# Interface variants of a minibinder against UPF0102 protein AMED_1967

The target is UPF0102 protein AMED_1967 from Actinomycetes.

Target sequence: MTGTDELARHRRDLGAWGEDIALGYLRDRGLVLLARNWRCREGELDLVFTDRTRIIVCEVKTRSGTEFGLPTETVTEEKAGRVRRAAQRWLREFRLGWCSVRYDVVTILAEPGTRPRLQHIEAAF

Starting binder sequence: NKKEKKKIRNKHLKKLLELMKNLGPKEFRKAYETIDAMEDVIDEDDFDYLMDILDDTLEAKEDGDNDKYEKYLALVILKAYGMLAQ

All structures and all effects on binding described here are computed, not measured.

## Binder helices 3 and 4 against target R52 and R95

Under A74→F and L78→V, both in binder helix 4, predicted binding is far worse than for the starting design, the initial baseline. Binder A74 only grazes target V32, T50 and R52, whereas L78 rests against target T50, R52, T53 and L96. The mutant cannot be placed reliably on the target. Crowding by phenylalanine and lost reach with valine are both plausible causes.

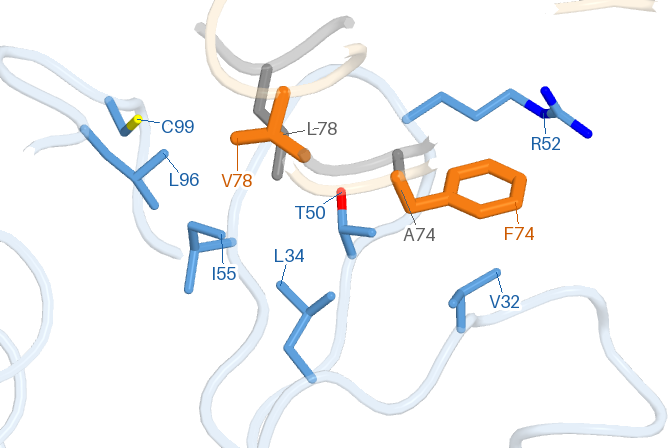
Binder edits L78→V and A74→F, with old side chains in gray, new ones in orange, and target residues including V32, T50, R52 and L96 in blue. In every panel, a dashed line is a polar contact in that particular model; the text follows the consensus of the predictions, so the two can differ.

The next mutant carries D45→Y in helix 3 and L73→W in helix 4, and is predicted to bind more loosely than the baseline. Binder D45 hardly meets target R95, and L73 has no stable partner. Y45 forms a backbone hydrogen bond to R95 and W73 lies against target R52, but R52 loses its salt bridge to binder E70 and its packing with L78. The new contacts may displace more useful ones.

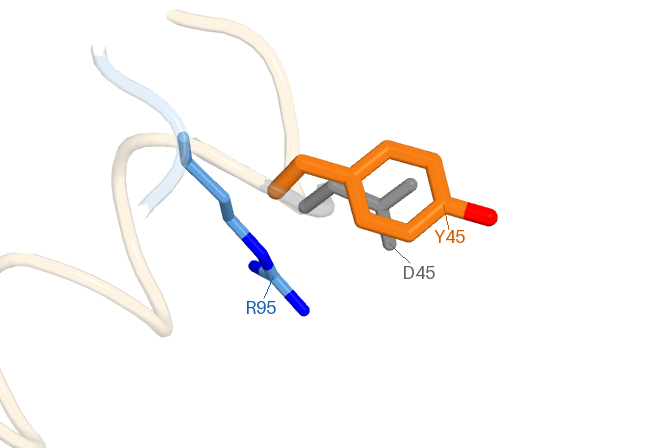
Binder edit D45→Y beside target R95.

The predicted effect of D45→I with L78→S, judged against the baseline, is a large reduction in binding. No dependable arrangement of the complex emerges. Binder D45 is marginal to the interface while L78 is well embedded, so replacing that leucine with a small polar serine is the likelier cause, though the pair does not isolate it.

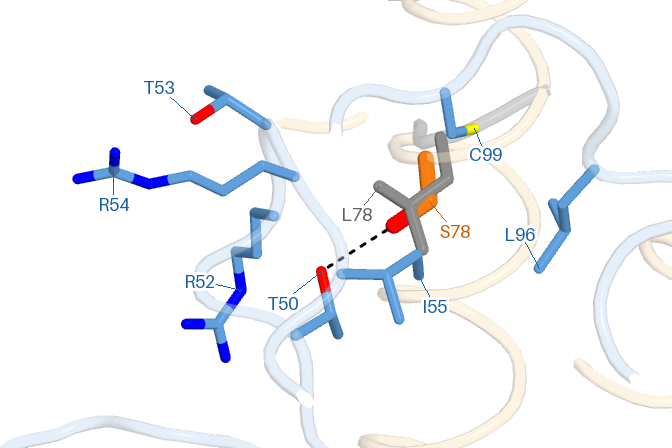
Binder edit L78→S among target T50, R52, T53, I55 and L96.

For E70→Y with L78→R, the computed consequence for complex formation is a large loss. The edits remove the carboxylate that pairs with target R52 and the leucine that packs against it, and the mutant's position is left uncertain. An arginine introduced near R52 could also add charge repulsion.

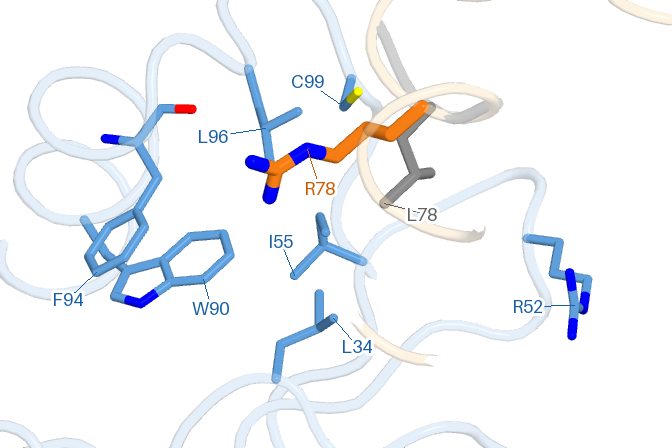
Binder edit L78→R, laid onto the baseline pose, with target R52, I55, W90, F94 and L96.

Under Y49→E and L78→F, modelled binding is far worse. In the baseline, Y49 of binder helix 3 hydrogen-bonds to the backbone of target F94 and leans on R95. Glutamate gives up that ring and hydroxyl, while phenylalanine puts a broader, stiffer group at position 78. Without a trustworthy structure, the contacts cannot apportion the loss.

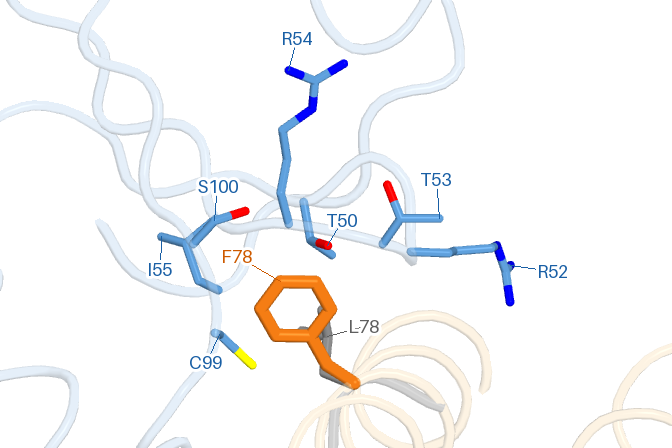
Binder edit L78→F, superposed on the baseline pose, with target T50, R52, T53, I55 and C99.

## Along helix 4, from position 67 to 79

With E70→F and L75→Y, the resulting binder is expected to be looser than the baseline. Binder L75 packs against target L34, and Y75 extends this to W90, F94 and L96. However, F70 trades the salt bridge with target R52 for a glancing contact with V32, and binder K71 loses its hydrogen bond to the L34 backbone. The polar losses may outweigh the wider packing.

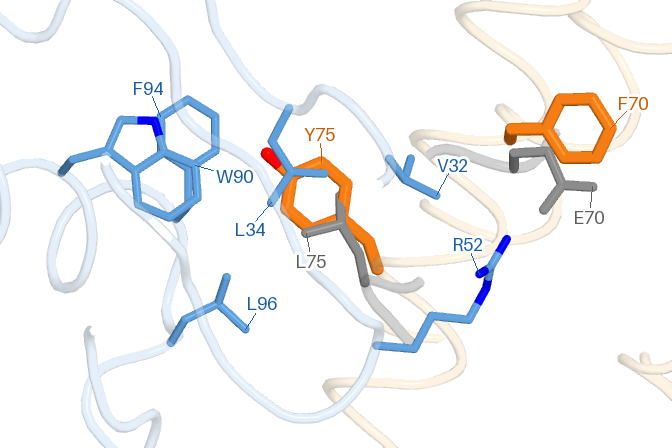
Binder edits L75→Y and E70→F with target V32, L34, R52, W90, F94 and L96.

The effect of D67→P with E70→Q on predicted binding is roughly neutral, and the baseline is retained. Binder position 67 only brushes target R27 as either residue. Q70 replaces the salt bridge to target R52 with a hydrogen bond, which suggests that an uncharged polar partner can suffice here.

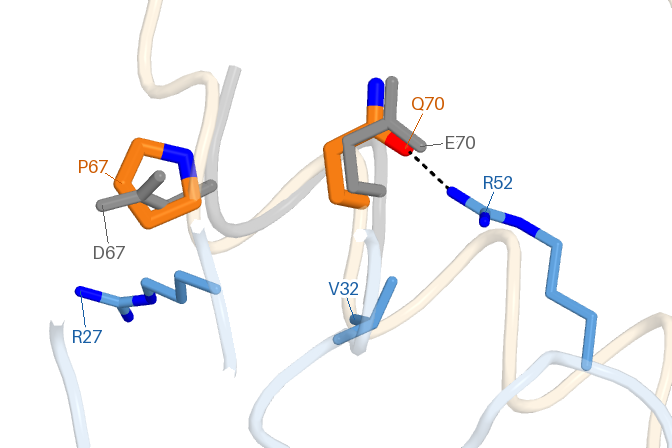
Binder edits E70→Q and D67→P near target R27, V32 and R52.

For L78→K alone, the modelled consequence is a large loss of binding. The leucine's packing against target T50, R52, T53 and L96 gives way to a complex with no well-defined geometry. This single edit shows that position 78 is sensitive in itself, probably because lysine fits the site poorly and its charge is costly to bury.

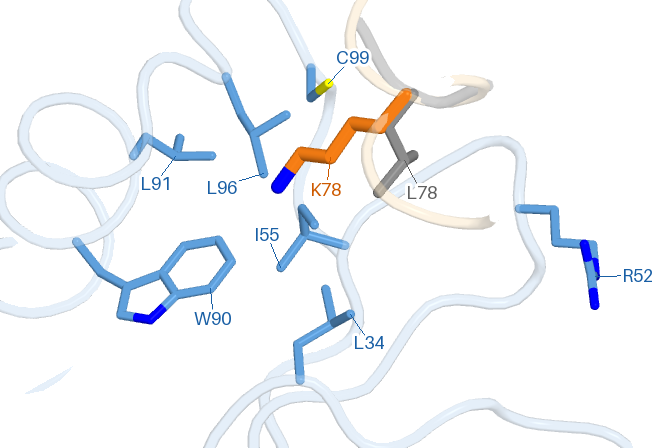
Binder edit L78→K, placed on the baseline pose, with target L34, R52, I55, W90 and L96.

Under D67→V and K79→R, predicted binding is essentially unaffected, and neither edit is kept. Binder V67 remains at the fringe of target R27. Whereas K79 scarcely reaches target R95 and L96, R79 hydrogen-bonds to the R95 backbone. Binder D46 also gains a salt bridge to R95, and Y81 meets target W98. The closeness of two positive charges, R79 and R95, may offset these additions.

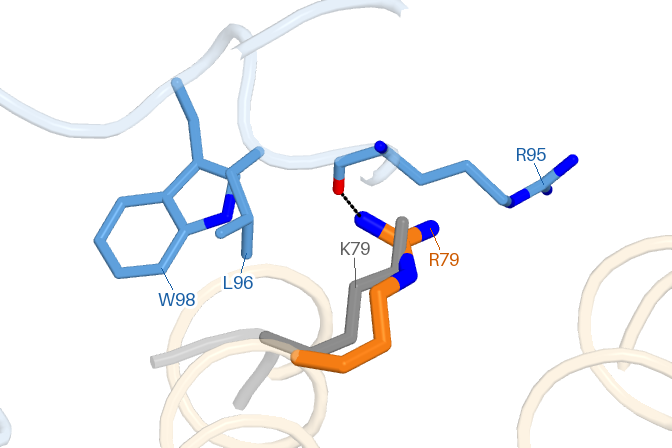
Binder edit K79→R beside target R95, L96 and W98.

When L78→F is evaluated by itself, the result is a far looser predicted binder than the baseline. The leucine's contacts are replaced by no reliable binding mode, so this edit can produce a large loss without Y49→E. Hydrophobicity alone appears insufficient at binder position 78, where leucine's size and branched shape probably matter too.

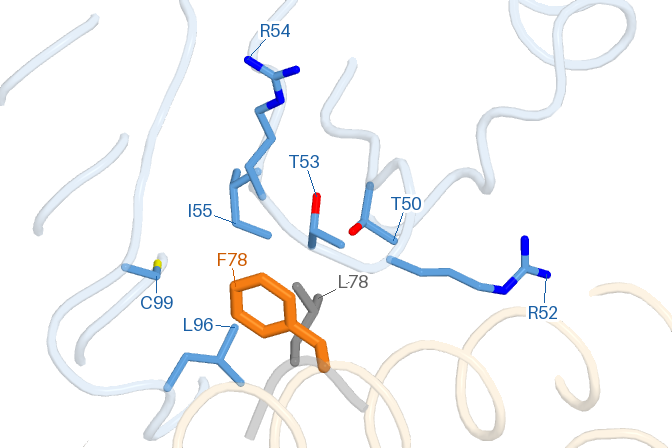
Binder edit L78→F among target T50, R52, T53, I55, L96 and C99.

## The target surface around F94, R95 and L96

The effect of Y49→T with I77→M, judged against the baseline, is an improvement in predicted binding. Binder T49 still packs against target R95 but lacks tyrosine's hydrogen bond to the F94 backbone, and M77 lies against target R52 as isoleucine does. Elsewhere, binder D52 gains a salt bridge to R95, K79 hydrogen-bonds to the R95 backbone, and L78 exchanges target T50 and L96 for I55. The smaller residue at 49 may let the helices settle differently, although neither edit can be credited separately. This mutant becomes the baseline.

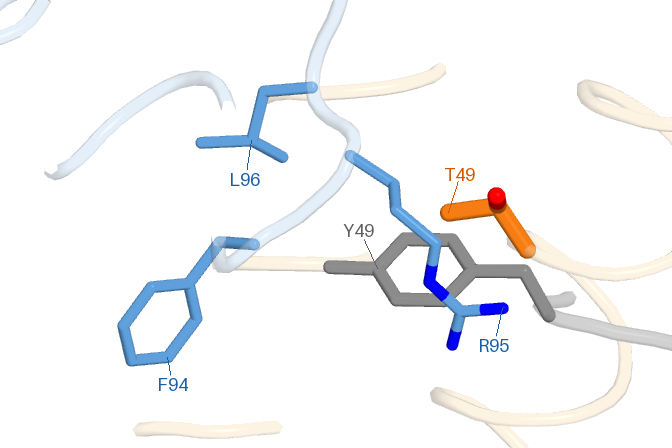
Binder edit Y49→T with target F94, R95 and L96.

For L73→Q with L75→F, the computed consequence for complex formation is a gain, and both edits are carried forward. Binder position 73, previously without a steady partner, now hydrogen-bonds to target R52. L75 in the preceding baseline contacts target L34, F94 and L96, and F75 adds W90. Binder L78 regains target T50 but leaves C99, A74 leaves target V32, and K79 loses its bond to the R95 backbone.

An amide suits arginine and a phenyl ring suits an aromatic, nonpolar patch, so either edit could contribute. Y75 reaches the same four target residues in a mutant predicted to bind less well, so its hydroxyl, the accompanying E70→F or the different background may account for the contrast.

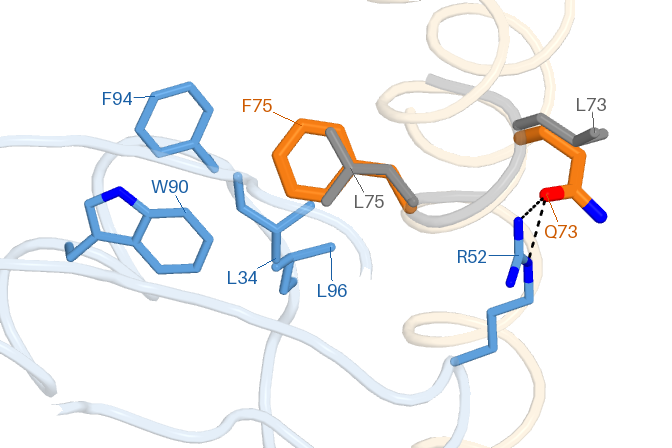
Binder edits L75→F and L73→Q with target L34, R52, W90, F94 and L96.

Under I53→F in helix 3, modelled binding is better, and the edit joins the baseline. Binder I53 only skims target L96, whereas F53 packs against both R95 and L96. The larger side chain probably spans a gap to this loop, offering a flat face to the arginine and a nonpolar surface to the leucine.

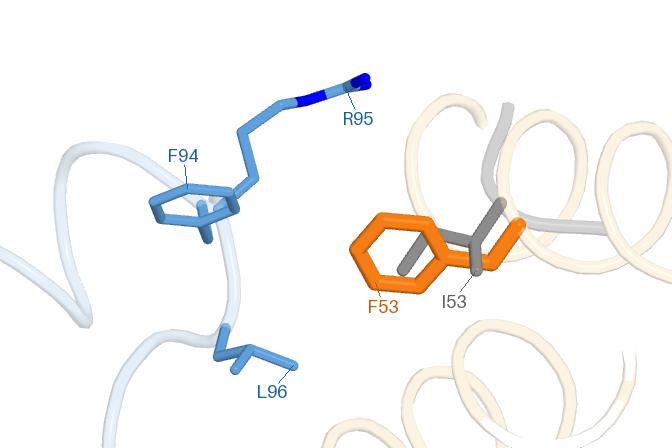
Binder edit I53→F beside target F94, R95 and L96.

## The target strand at L34 and the neighboring loops

The mutant carrying K71→R is predicted to bind about as tightly as the baseline, which stays unchanged. Binder K71 both packs against target L34 and hydrogen-bonds to its backbone, while R71 keeps only the packing. That bond therefore seems dispensable, at least when a long, positively charged side chain remains.

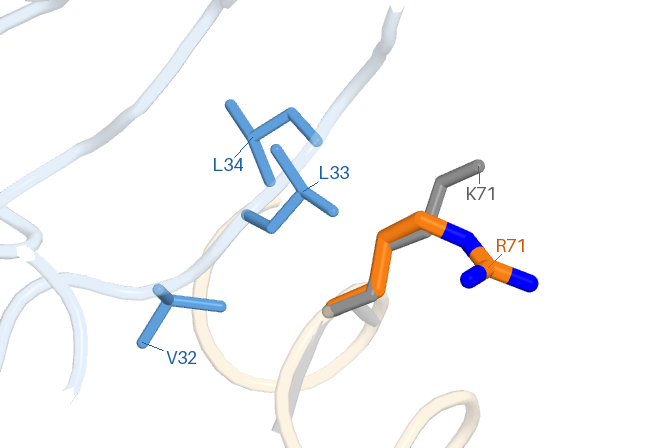
Binder edit K71→R alongside target V32, L33 and L34.

The effect of F53→T on computed binding is a reduction. Threonine makes no lasting contact where binder F53 packs against target R95 and L96, and binder E70 also loses its packing with target V32. Together with the isoleucine result, this suggests that shorter, β-branched side chains cannot reach the loop well. F53 is retained.

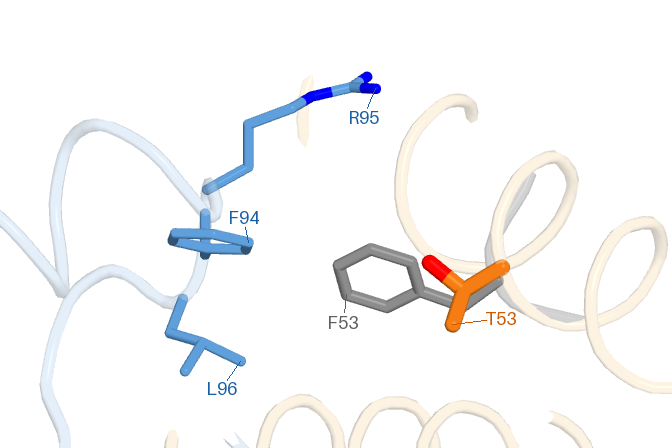
Binder edit F53→T with target F94, R95 and L96.

For K71→V with M77→E, the predicted consequence is a loss of binding, and neither edit is adopted. Binder V71 still touches target L34 but lacks the backbone hydrogen bond. E77 preserves methionine's packing against target R52 and adds a salt bridge, and binder E70 also pairs with R52. Meanwhile, binder F75 loses target W90 and A85 loses target W98. Since K71→R sheds the same hydrogen bond without evident cost, the lost packing is a likelier explanation than that bond alone.

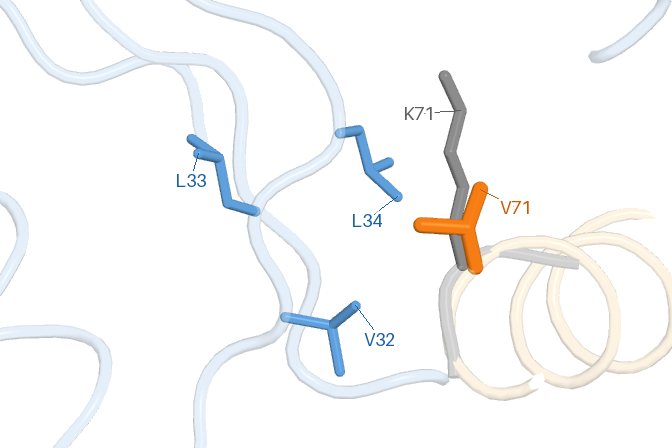
Binder edit K71→V alongside target V32, L33 and L34.

## The whole interface

The best design of the series combines Y49→T, I53→F, L73→Q, L75→F and I77→M. It is predicted to bind far better than the starting design, with a confidently modelled interface.

Final binder sequence: NKKEKKKIRNKHLKKLLELMKNLGPKEFRKAYETIDAMEDVIDEDDFDTLMDFLDDTLEAKEDGDNDKYEKYQAFVMLKAYGMLAQ

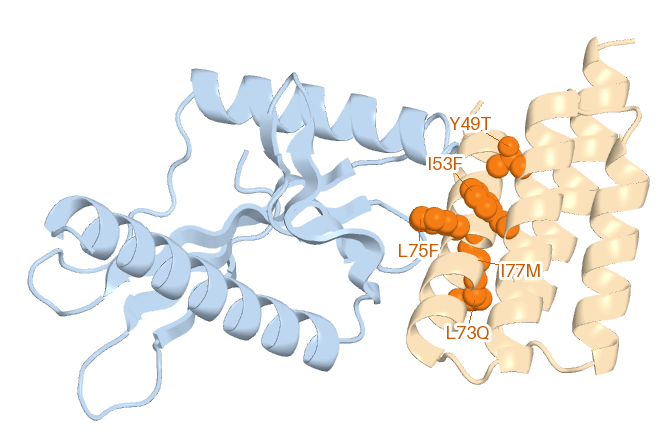
The final complex, with the target in pale blue, the binder in pale orange and side chains that differ from the start as orange spheres.

The predictions favor a nonpolar center on binder helix 4. Leucine is preferred at 78, where it finally lies among target T50, R52, T53, R54, I55 and C99. Phenylalanine at 75 covers target L34, W90, F94 and L96. On helix 3, phenylalanine at 53 reaches target R95 and L96, and is the only improvement isolated by a single edit.

Around this center, the favored design gives both target arginines packing and polar partners. Target R52 receives a hydrogen bond from binder Q73 and packing from M77 and Y81. Target R95 receives a hydrogen bond from binder T49 and a salt bridge from D52. Lysine or arginine at binder 71 suits target L34, and the small A85 sits against target W98.

The predictions disfavor replacing binder L78: lysine and phenylalanine each cause a large loss alone, and mutants containing valine, serine or arginine there fare similarly. They also disfavor a short side chain at binder 53, and suggest avoiding added aromatics or salt bridges that come at the expense of existing contacts.